# Sequence Changes in an Antibody Fv Against a Desulfosporosinus Cation Transporter

The target is a cation transporter from Desulfosporosinus; the sequence shown may be one domain of it. The binder is an antibody Fv, with residues numbered sequentially along each chain.

Target sequence: MTLIANLYDYLIKIHIVHSIPGRLRLAIPAMKEIPKAWQVDSLAVTELIEAIPGVKAASYNYLTGSALITYDAARLDEKQIITYLKKMLRIVASHRTQLAKTKVEELDEAVYKMREIIKFEMSL

Starting design, the first baseline: VH: EVQLQESGPSLVKPSQTLSLTCSVTGVSIDGRLSNWIRKFPGNKFEYMGYILTEDFTKYNPSLKSRISFTRDTSKNQFYLKLNSVTTEDTATYYCAILSDDIWGAGTTVTVSS VL: DVVMTQSPVSLPVSLGDQASISCRSSQSLQDSNGNTFLHWFLQKPGQSPKLLIYKVSNRASGVPDRFSGSGSGTDFTFKISRVEAEDLGVYFCFQSQDGHITFGGGTKLEIK

The two are predicted to dock like this:
Amino acid sequence: MTLIANLYDYLIKIHIVHSIPGRLRLAIPAMKEIPKAWQVDSLAVTELIEAIPGVKAASYNYLTGSALITYDAARLDEKQIITYLKKMLRIVASHRTQLAKTKVEELDEAVYKMREIIKFEMSL
Amino acid sequence: EVQLQESGPSLVKPSQTLSLTCSVTGVSIDGRLSNWIRKFPGNKFEYMGYILTEDFTKYNPSLKSRISFTRDTSKNQFYLKLNSVTTEDTATYYCAILSDDIWGAGTTVTVSS
Amino acid sequence: DVVMTQSPVSLPVSLGDQASISCRSSQSLQDSNGNTFLHWFLQKPGQSPKLLIYKVSNRASGVPDRFSGSGSGTDFTFKISRVEAEDLGVYFCFQSQDGHITFGGGTKLEIK
């Protein structure tokens, strides 16, 4: 179980592009490969990331494959933010079989359902 | 007032399927994670998993090959099936909405020939 | 799985005494933000479980202040400052780190 979760983390590449206290820019190249019909622009994703204690704002851009996170540097550092994001991705991966059955027209609802599951499993 | 109540057989024979119902009043199960937990003799609790919808479930890995959850939002009920039971599945079974700390009273199931 | 070990298994007390229950986890329950996912609940005879303390030391709504929790890392303590007859039952710790809920073996609080 733990080994499989760690292998998933190695397959999902999140690169730090720029980091100063309070501001973190990430590159997630896989985002650029997501077909346009599957590109969710959902408040559920933003609200989930902003539910991380100490995060002030989050945004992401499918065209550039990037994410920008602003945060309270007295409460968080970049390593903790990446740890939170990787935990969220592992929870998504544990539902991969069920998510693979999702039709494009159901995608927005599936994102909201995954938010509730992630909040429960991470106690956010 | 929110209440959860388990129902189902109190005795099941080995190799059969255990089926339990949780009836919920006072709050809708739609949009809430619905949980099953069991307590073995000797005060040993085991978390069995949750259902949000049939497409969004998670099971304890030790039970994954034998367990399934379903729900019926029109009756405000959710269900447990546990296949191929043995005497080691003898326990008190609880349903719960853990986010609200609301548990059923529990139903004791004995697996015996 | 994270193993939760409670002691004692049985705790006889007189009414008005202080009670103290220990819980130890096989690994640290603290996350990268300093949150520690260790909780306590009570099951009174013939009743449903009821949460008392969450995240080490926070009392759940409606829980009297005679109940308290403390600890860090792998070692945690639950205390009742003055035991009342309504406090009798079995006390459990549990952890919820990473969504993998596991429970202690319980401590039965009983009158001498």
């Amino acid at each position: 179980m733990t080994l499989i979760a760690n292998l998933y983390d190695y397959l999902i590449k999140i690169h730090i592009v720029h980091s100063i206290p309070g501001r973190l820019r990430l590159a997630i190249p896989a985002m650029k490969e997501i077909p346009k019909a599957w590109q969710v622009d959902s408040l559920a994703v933003t609200e989930l990331i902003e539910a991380i204690p100490g995060v002030k704002a989050a945004s992401y851009n499918y065209l550039t494959g990037s994410a920008l996170i602003t945060y309270d540097a007295a409460r968080l550092d970049e390593k903790q933010i990446i740890t939170y994001l990787k935990k969220m991705l592992r929870i998504v991966a544990s539902h991969r079989t069920q998510l693979a059955k999702t039709k494009v027209e159901e995608l927005d609802e599936a994102v909201y359902k995954m938010r509730e599951i992630i909040k429960f499993e991470m106690s956010l | 007032e929110v209440q959860l109540q388990e129902s189902g057989p109190s005795l099941v024979k080995p190799s059969q399927t255990l089926s339990l119902t949780c009836s919920v009043t006072g709050v809708s199960i739609d949009g809430r994670l619905s949980n099953w937990i069991r307590k073995f003799p000797g005060n040993k609790f085991e978390y069995m998993g949750y259902i949000l919808t049939e497409d969004f479930t998670k099971y304890n890995p030790s039970l994954k090959s034998r367990i399934s959850f379903t729900r019926d939002t029109s009756k405000n009920q959710f269900y447990l099936k546990l296949n191929s039971v043995t005497t080691e599945d003898t326990a008190t079974y609880y349903c719960a909405i853990l986010s609200d700390d609301i548990w059923g009273a529990g139903t004791t199931v004995t697996v015996s020939s | 799985d994270v193993v939760m070990t409670q002691s004692p298994v049985s705790l006889p007390v007189s009414l008005g005494d202080q009670a103290s229950i220990s819980c130890r986890s096989s690994q640290s329950l603290q996350d990268s933000n300093g949150n520690t996912f260790l909780h306590w609940f009570l099951q009174k005879p013939g009743q449903s479980p009821k949460l008392l303390i969450y995240k080490v030391s926070n009392r759940a709504s409606g829980v009297p202040d005679r109940f308290s929790g403390s600890g860090s890392g792998t070692d945690f303590t639950f205390k009742i400052s003055r035991v009342e007859a309504e406090d009798l039952g079995v006390y459990f710790c549990f952890q919820s780190q990473d969504g993998h809920i596991t429970f202690g073996g319980g401590t039965k609080l009983e009158i001498k």

All structures and binding outcomes described here are computed predictions; none has been measured.

## 1. VL L29V/D98N

The first candidate carries two VL changes, L29V in CDR-L1 and D98N in CDR-L3. It is a poorer predicted binder than the baseline, which stays as it was. In the baseline, L29 has no steady contact with the target, while D98 forms a salt bridge with target K87. The model gives no reliable placement for either new residue. Asparagine is neutral and cannot keep that salt bridge, which may explain part of the loss, but the two changes are not separated.

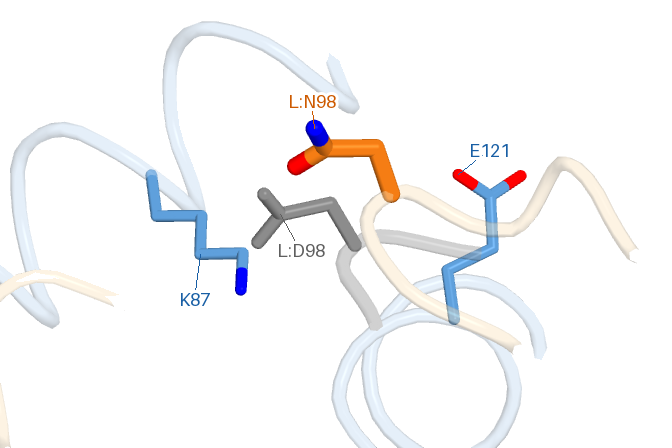
Close-up of VL D98N near target K87 and E121, with the old side chain in gray, the new one in orange and the target's residues in blue. The close-ups each come from a single predicted structure, whose polar contacts are dashed; the description keeps to bonds found in a majority of the models.

## 2. VH Y50D

This candidate makes one change in CDR-H2, Y50D. The calculation disfavors it strongly, and the baseline is kept. Y50 hydrogen-bonds to target H95 and E121 and packs against I117, F120 and E121, so it combines polar and aromatic contact in one side chain. D50 has no dependable modelled position. A likely reason for the drop is that aspartate lacks the aromatic ring and brings a negative charge close to E121, which is also negative.

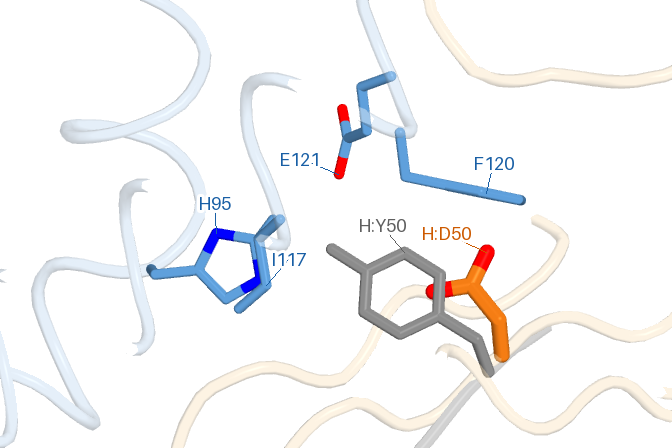
Close-up of VH Y50D, laid onto the earlier design's pose, near target H95, I117, F120 and E121.

## 3. VH D55Y / VL S32W

Here a large aromatic residue enters each chain: D55Y in CDR-H2 and S32W in CDR-L1. The pair is a far poorer predicted binder, and neither change is carried forward. Both original residues sit at the margin of the interface, D55 just reaching target Q98 and S32 just reaching T83. Neither replacement is placed with confidence. The added bulk may be hard to fit at one or both sites, though the contacts cannot say which change costs more.

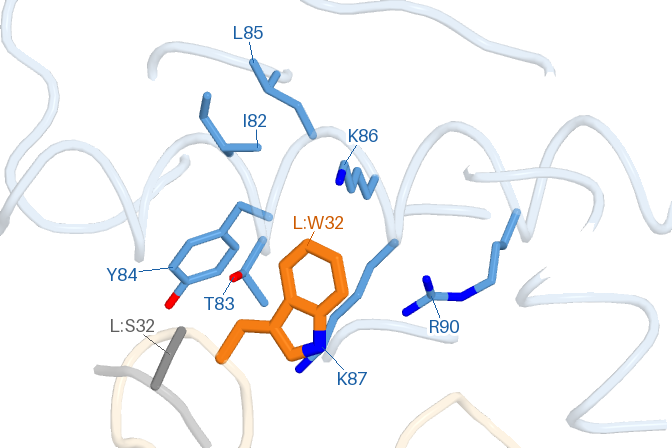
Close-up of VL S32W, laid onto the earlier design's pose, near target I82, T83, Y84, L85, K86, K87 and R90.

## 4. VH D55G / VL S32D

The same two positions change again, this time to small or acidic residues: D55G and S32D. This candidate is a better predicted binder and becomes the new baseline. At position 55, a slight contact with target Q98 gives way to a hydrogen bond from the glycine's backbone to the same residue. At VL position 32, aspartate now packs against T83, where serine made only slight contact. Glycine's small size probably suits the close approach to Q98, but the gain belongs to the pair, as neither change is tested alone.

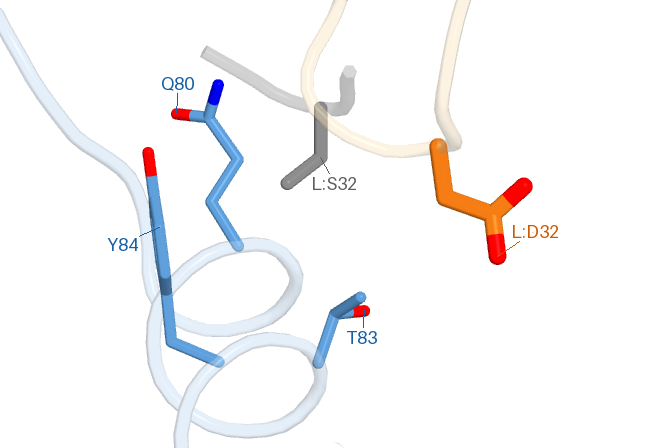
Close-up of VL S32D near target Q80, T83 and Y84.

## 5. VL D32N/D98N

Two VL aspartates become asparagine in this candidate, D32N in CDR-L1 and D98N in CDR-L3. The result is far poorer in the calculation, so the baseline keeps both acids. There, D32 packs against target T83, and D98 makes only slight contact with K87 and E121. Neither asparagine has a trustworthy modelled position. Both changes remove negative charge from a surface that includes K87, a plausible reason for the loss, but the contacts do not divide the effect between them.

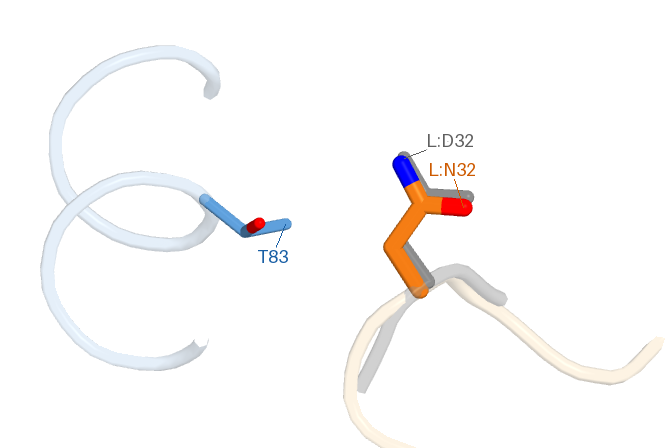
Close-up of VL D32N near target T83.

## 6. VH G55R

A single change, G55R, puts a long, positively charged side chain in CDR-H2. It is a poorer predicted binder than the baseline, and G55 remains. The glycine's backbone hydrogen bond to target Q98 disappears, while R55 forms a salt bridge with E106. A new charge pair therefore does not guarantee a net gain. Here it seems not to repay what is lost when the small residue is replaced by a large one.

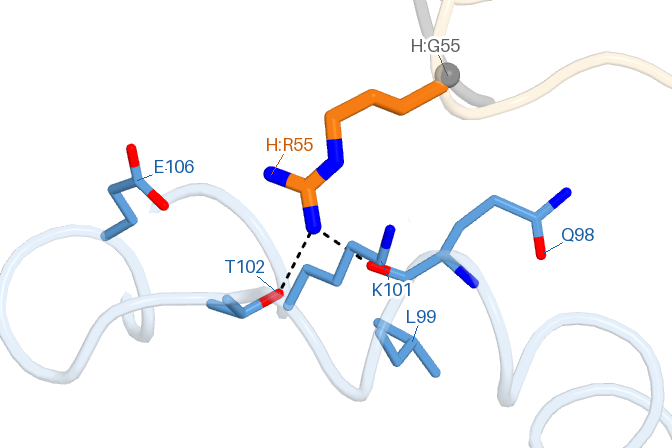
Close-up of VH G55R near target Q98, L99, K101, T102 and E106.

## 7. VH N35D / VL N33D

In this candidate an asparagine in each chain becomes aspartate: N35D in CDR-H1 and N33D in CDR-L1. Predicted binding falls sharply, and both asparagines stay in the baseline. VH N35 only grazes target F120, whereas VL N33 packs against Q80, T83 and Y84. The model settles on no reliable position for either aspartate. Both changes add negative charge beside residues that carry none, which may be unfavorable, but the separate contributions remain unknown.

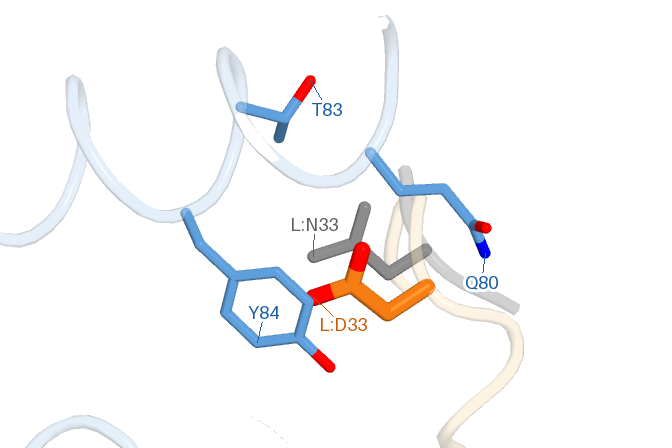
Close-up of VL N33D, laid onto the earlier design's pose, near target Q80, T83 and Y84.

## 8. VH G31K/G55K

Two VH glycines become lysine, G31K in CDR-H1 and G55K in CDR-H2. The calculation strongly disfavors the combination, and the baseline is unchanged. G31 lies at the edge of the interface, with slight contact to target E116; G55 gives a backbone hydrogen bond to Q98. Neither lysine is modelled with confidence, so no compensating contact can be claimed, even with the acidic E116 nearby. The long side chains may disturb an interface that accommodates glycine, although the pair does not show which site matters more.

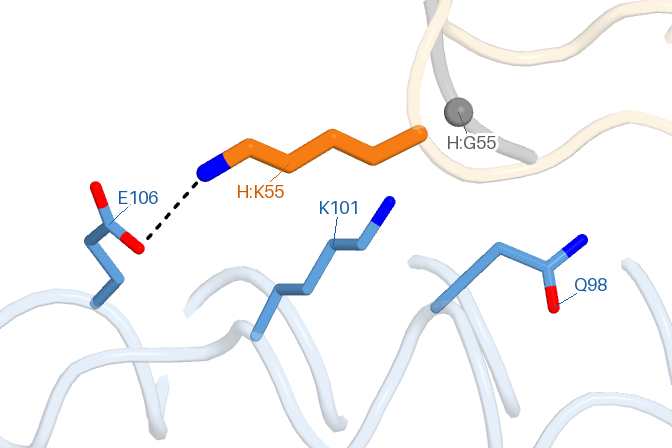
Close-up of VH G55K near target Q98, K101 and E106.

## 9. VH F56Y / VL N33S

F56Y in CDR-H2 is combined with N33S in CDR-L1. Together they make a better predicted binder, and both are carried into the new baseline. F56 packs against target L99, K113, M114 and I117; Y56 keeps the last three and exchanges L99 for Q98. Tyrosine retains the aromatic ring while adding a polar group, which may suit this mixed surface. In VL, S33 still packs against T83 and Y84, and its backbone now hydrogen-bonds to Q80. Elsewhere in VL, F37 packs against L124, the S96 side chain hydrogen-bonds to the backbone of L124, and D98 forms a salt bridge with R90. The gain cannot be assigned to either change alone.

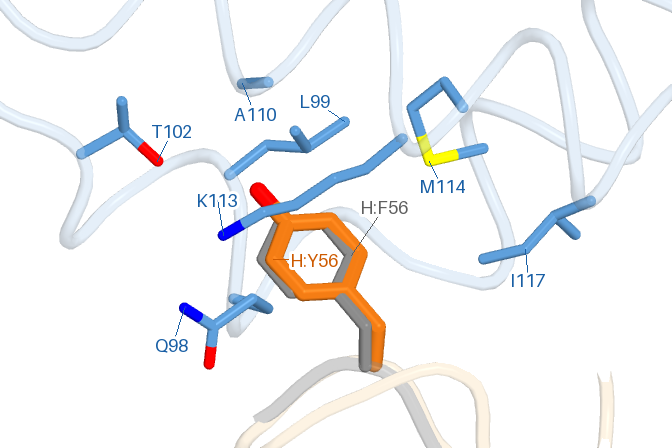
Close-up of VH F56Y near target Q98, L99, T102, A110, K113, M114 and I117.

## 10. VL F37W

This candidate swaps one aromatic residue for a larger one, F37W in CDR-L1. It is a poorer predicted binder, so F37 stays. Phenylalanine packs against target L124, while tryptophan packs against M122 and S123 instead. The new side chain is clearly in contact, but with different neighbors. Its greater size may prevent it from keeping the hydrophobic contact with L124.

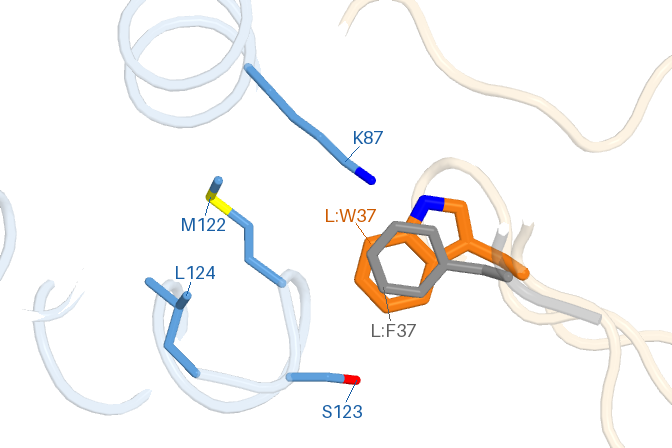
Close-up of VL F37W near target K87, M122, S123 and L124.

## 11. VL S96G

One change in CDR-L3, S96G, removes a small polar side chain. The calculation favors it, and G96 joins the baseline. S96 packs against target L124 and hydrogen-bonds to its backbone through the side chain. With glycine, a backbone-to-backbone hydrogen bond to L124 takes over. Other VL contacts shift too: D31 now packs against K87, the D32 backbone hydrogen-bonds to K79, and S33 packs against Q80, while packing of D32 on T83 and S33 on Y84 is lost, along with a hydrogen bond from N35 to Y84. Glycine's lack of a side chain may allow the closer backbone pairing. Because this change is tested alone, the predicted gain belongs to it.

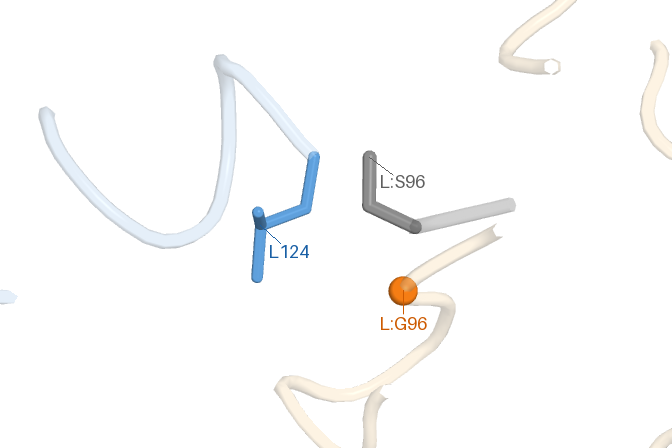
Close-up of VL S96G near target L124.

## 12. VH G31A / VL G96D

Two glycines gain side chains, G31A in CDR-H1 and G96D in CDR-L3. This is a far poorer predicted binder, and both glycines are retained. A31 makes only slight contact with target Y112 and E116, little more than G31 does with E116. At VL position 96, the backbone pairing with L124 is lost, and D96 merely grazes E121 and S123. Placing aspartate near the acidic E121 is a plausible cost. VL D32 and S33 regain some contacts, but VH L52 loses packing on E116 and K58 loses a hydrogen bond to S94. The two changes remain unseparated.

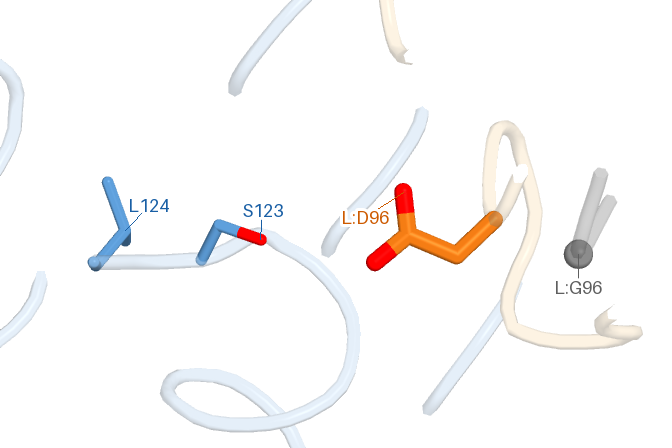
Close-up of VL G96D near target S123 and L124.

## 13. VH L52K / VL F37I

L52K in CDR-H2 is paired with F37I in CDR-L1. The candidate falls far below the baseline in predicted binding, and neither change is kept. L52 packs against target K113, E116 and I117, and F37 packs against L124. Neither replacement has a dependable position. Lysine gives up a compact hydrophobic side chain and adds positive charge near K113; isoleucine stays hydrophobic but loses the aromatic ring. Either could contribute, and the pair does not reveal the balance.

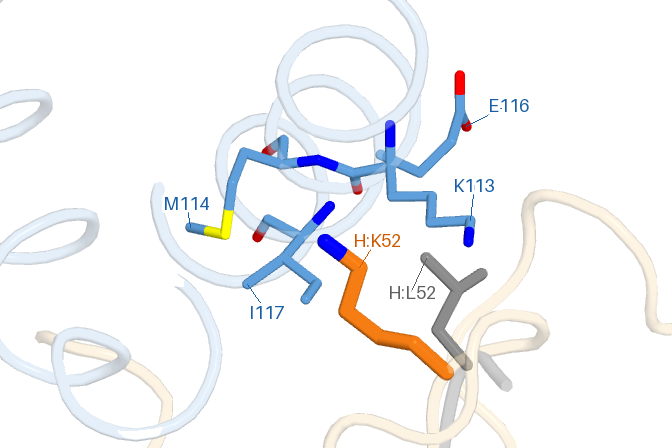
Close-up of VH L52K, laid onto the earlier design's pose, near target K113, M114, E116 and I117.

## 14. VH Y50R/G55V

Both changes in this candidate lie in CDR-H2: Y50R and G55V. It is strongly disfavored by the calculation, leaving the baseline in place. Y50 hydrogen-bonds to target H95 and E121 and packs against H95, I117, F120 and E121, whereas G55 now makes only slight contact with Q98. The model places neither new residue reliably. Arginine could in principle attract E121, but it lacks tyrosine's aromatic ring, a likely part of the loss. Any share due to V55 is unresolved.

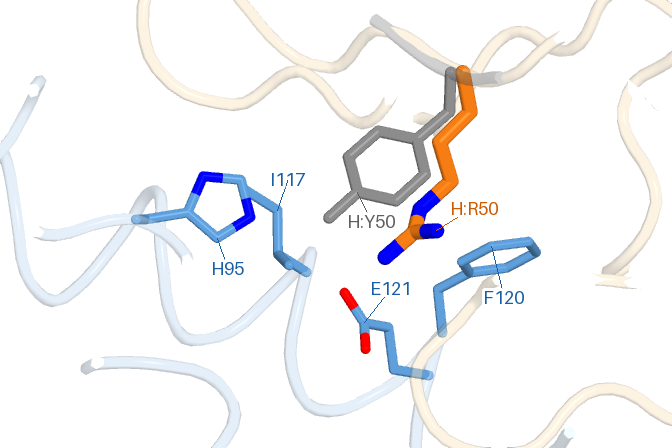
Close-up of VH Y50R, laid onto the earlier design's pose, near target H95, I117, F120 and E121.

## 15. VH L52G

L52G stands alone in this candidate and removes the whole side chain at that CDR-H2 position. Predicted binding is far poorer, and L52 is retained. Its packing against target K113, E116 and I117 is replaced by no steady contact at all. E54 gains packing on K113 and the T57 backbone gains a hydrogen bond to Q98, but Y56 loses its packing on K113. Losing leucine's hydrophobic surface is the likeliest reason for the drop, and here the effect belongs to a single change.

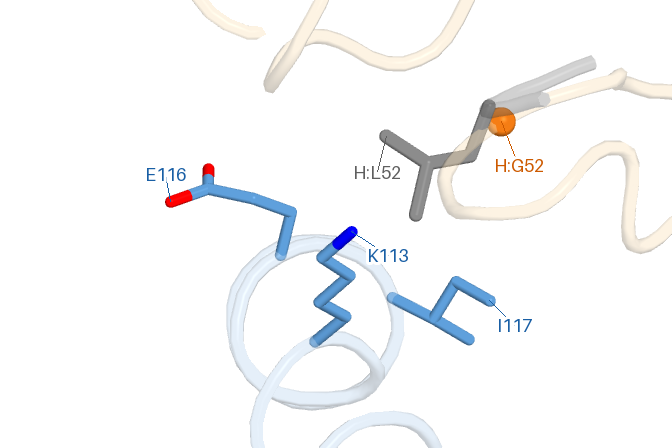
Close-up of VH L52G near target K113, E116 and I117.

## The final design

The best candidate overall is the baseline set by VL S96G. It also carries VH D55G and F56Y and VL S32D and N33S, and it is a far better predicted binder than the starting design.

Final design: VH: EVQLQESGPSLVKPSQTLSLTCSVTGVSIDGRLSNWIRKFPGNKFEYMGYILTEGYTKYNPSLKSRISFTRDTSKNQFYLKLNSVTTEDTATYYCAILSDDIWGAGTTVTVSS VL: DVVMTQSPVSLPVSLGDQASISCRSSQSLQDDSGNTFLHWFLQKPGQSPKLLIYKVSNRASGVPDRFSGSGSGTDFTFKISRVEAEDLGVYFCFQGQDGHITFGGGTKLEIK

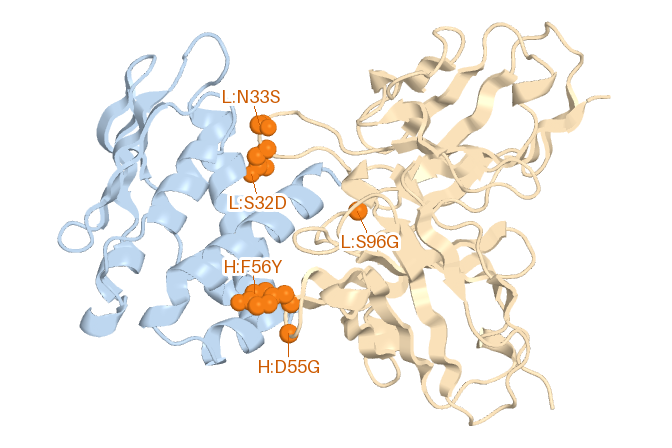
The whole final complex, with the target in pale blue, the binder in pale orange and the side chains that differ from the start shown as orange spheres.

## What this target favors in a binder

The predictions favor a VH surface built around CDR-H2. Position 50 needs tyrosine, which both packs and hydrogen-bonds around target H95, I117, F120 and E121; aspartate alone is strongly disfavored, as is arginine in a pair. Position 52 needs a hydrophobic side chain such as leucine against K113, E116 and I117, since removing it alone is very costly. An aromatic residue suits position 56, with tyrosine favored only as part of a pair. Position 55 appears to want glycine: arginine alone is disfavored, and larger residues fare badly in every combination tried.

In VL, F37 suits L124 better than tryptophan does, while the poor result with isoleucine comes from a pair. Glycine at position 96 is favored on its own, and its backbone meets L124. Small serine at position 33 and acidic aspartate at position 32 belong to favored pairs, so their individual value is less certain. Aspartate at position 98 can form salt bridges with K87 or R90, and both candidates that neutralize it are disfavored, though each includes another change.

What to avoid, on these predictions, is bulk at VH position 55, loss of the hydrophobic side chain at VH position 52, and loss of the tyrosine at VH position 50. New contacts are not enough by themselves: the salt bridge from R55 and the packing of W37 both accompany poorer predicted binding.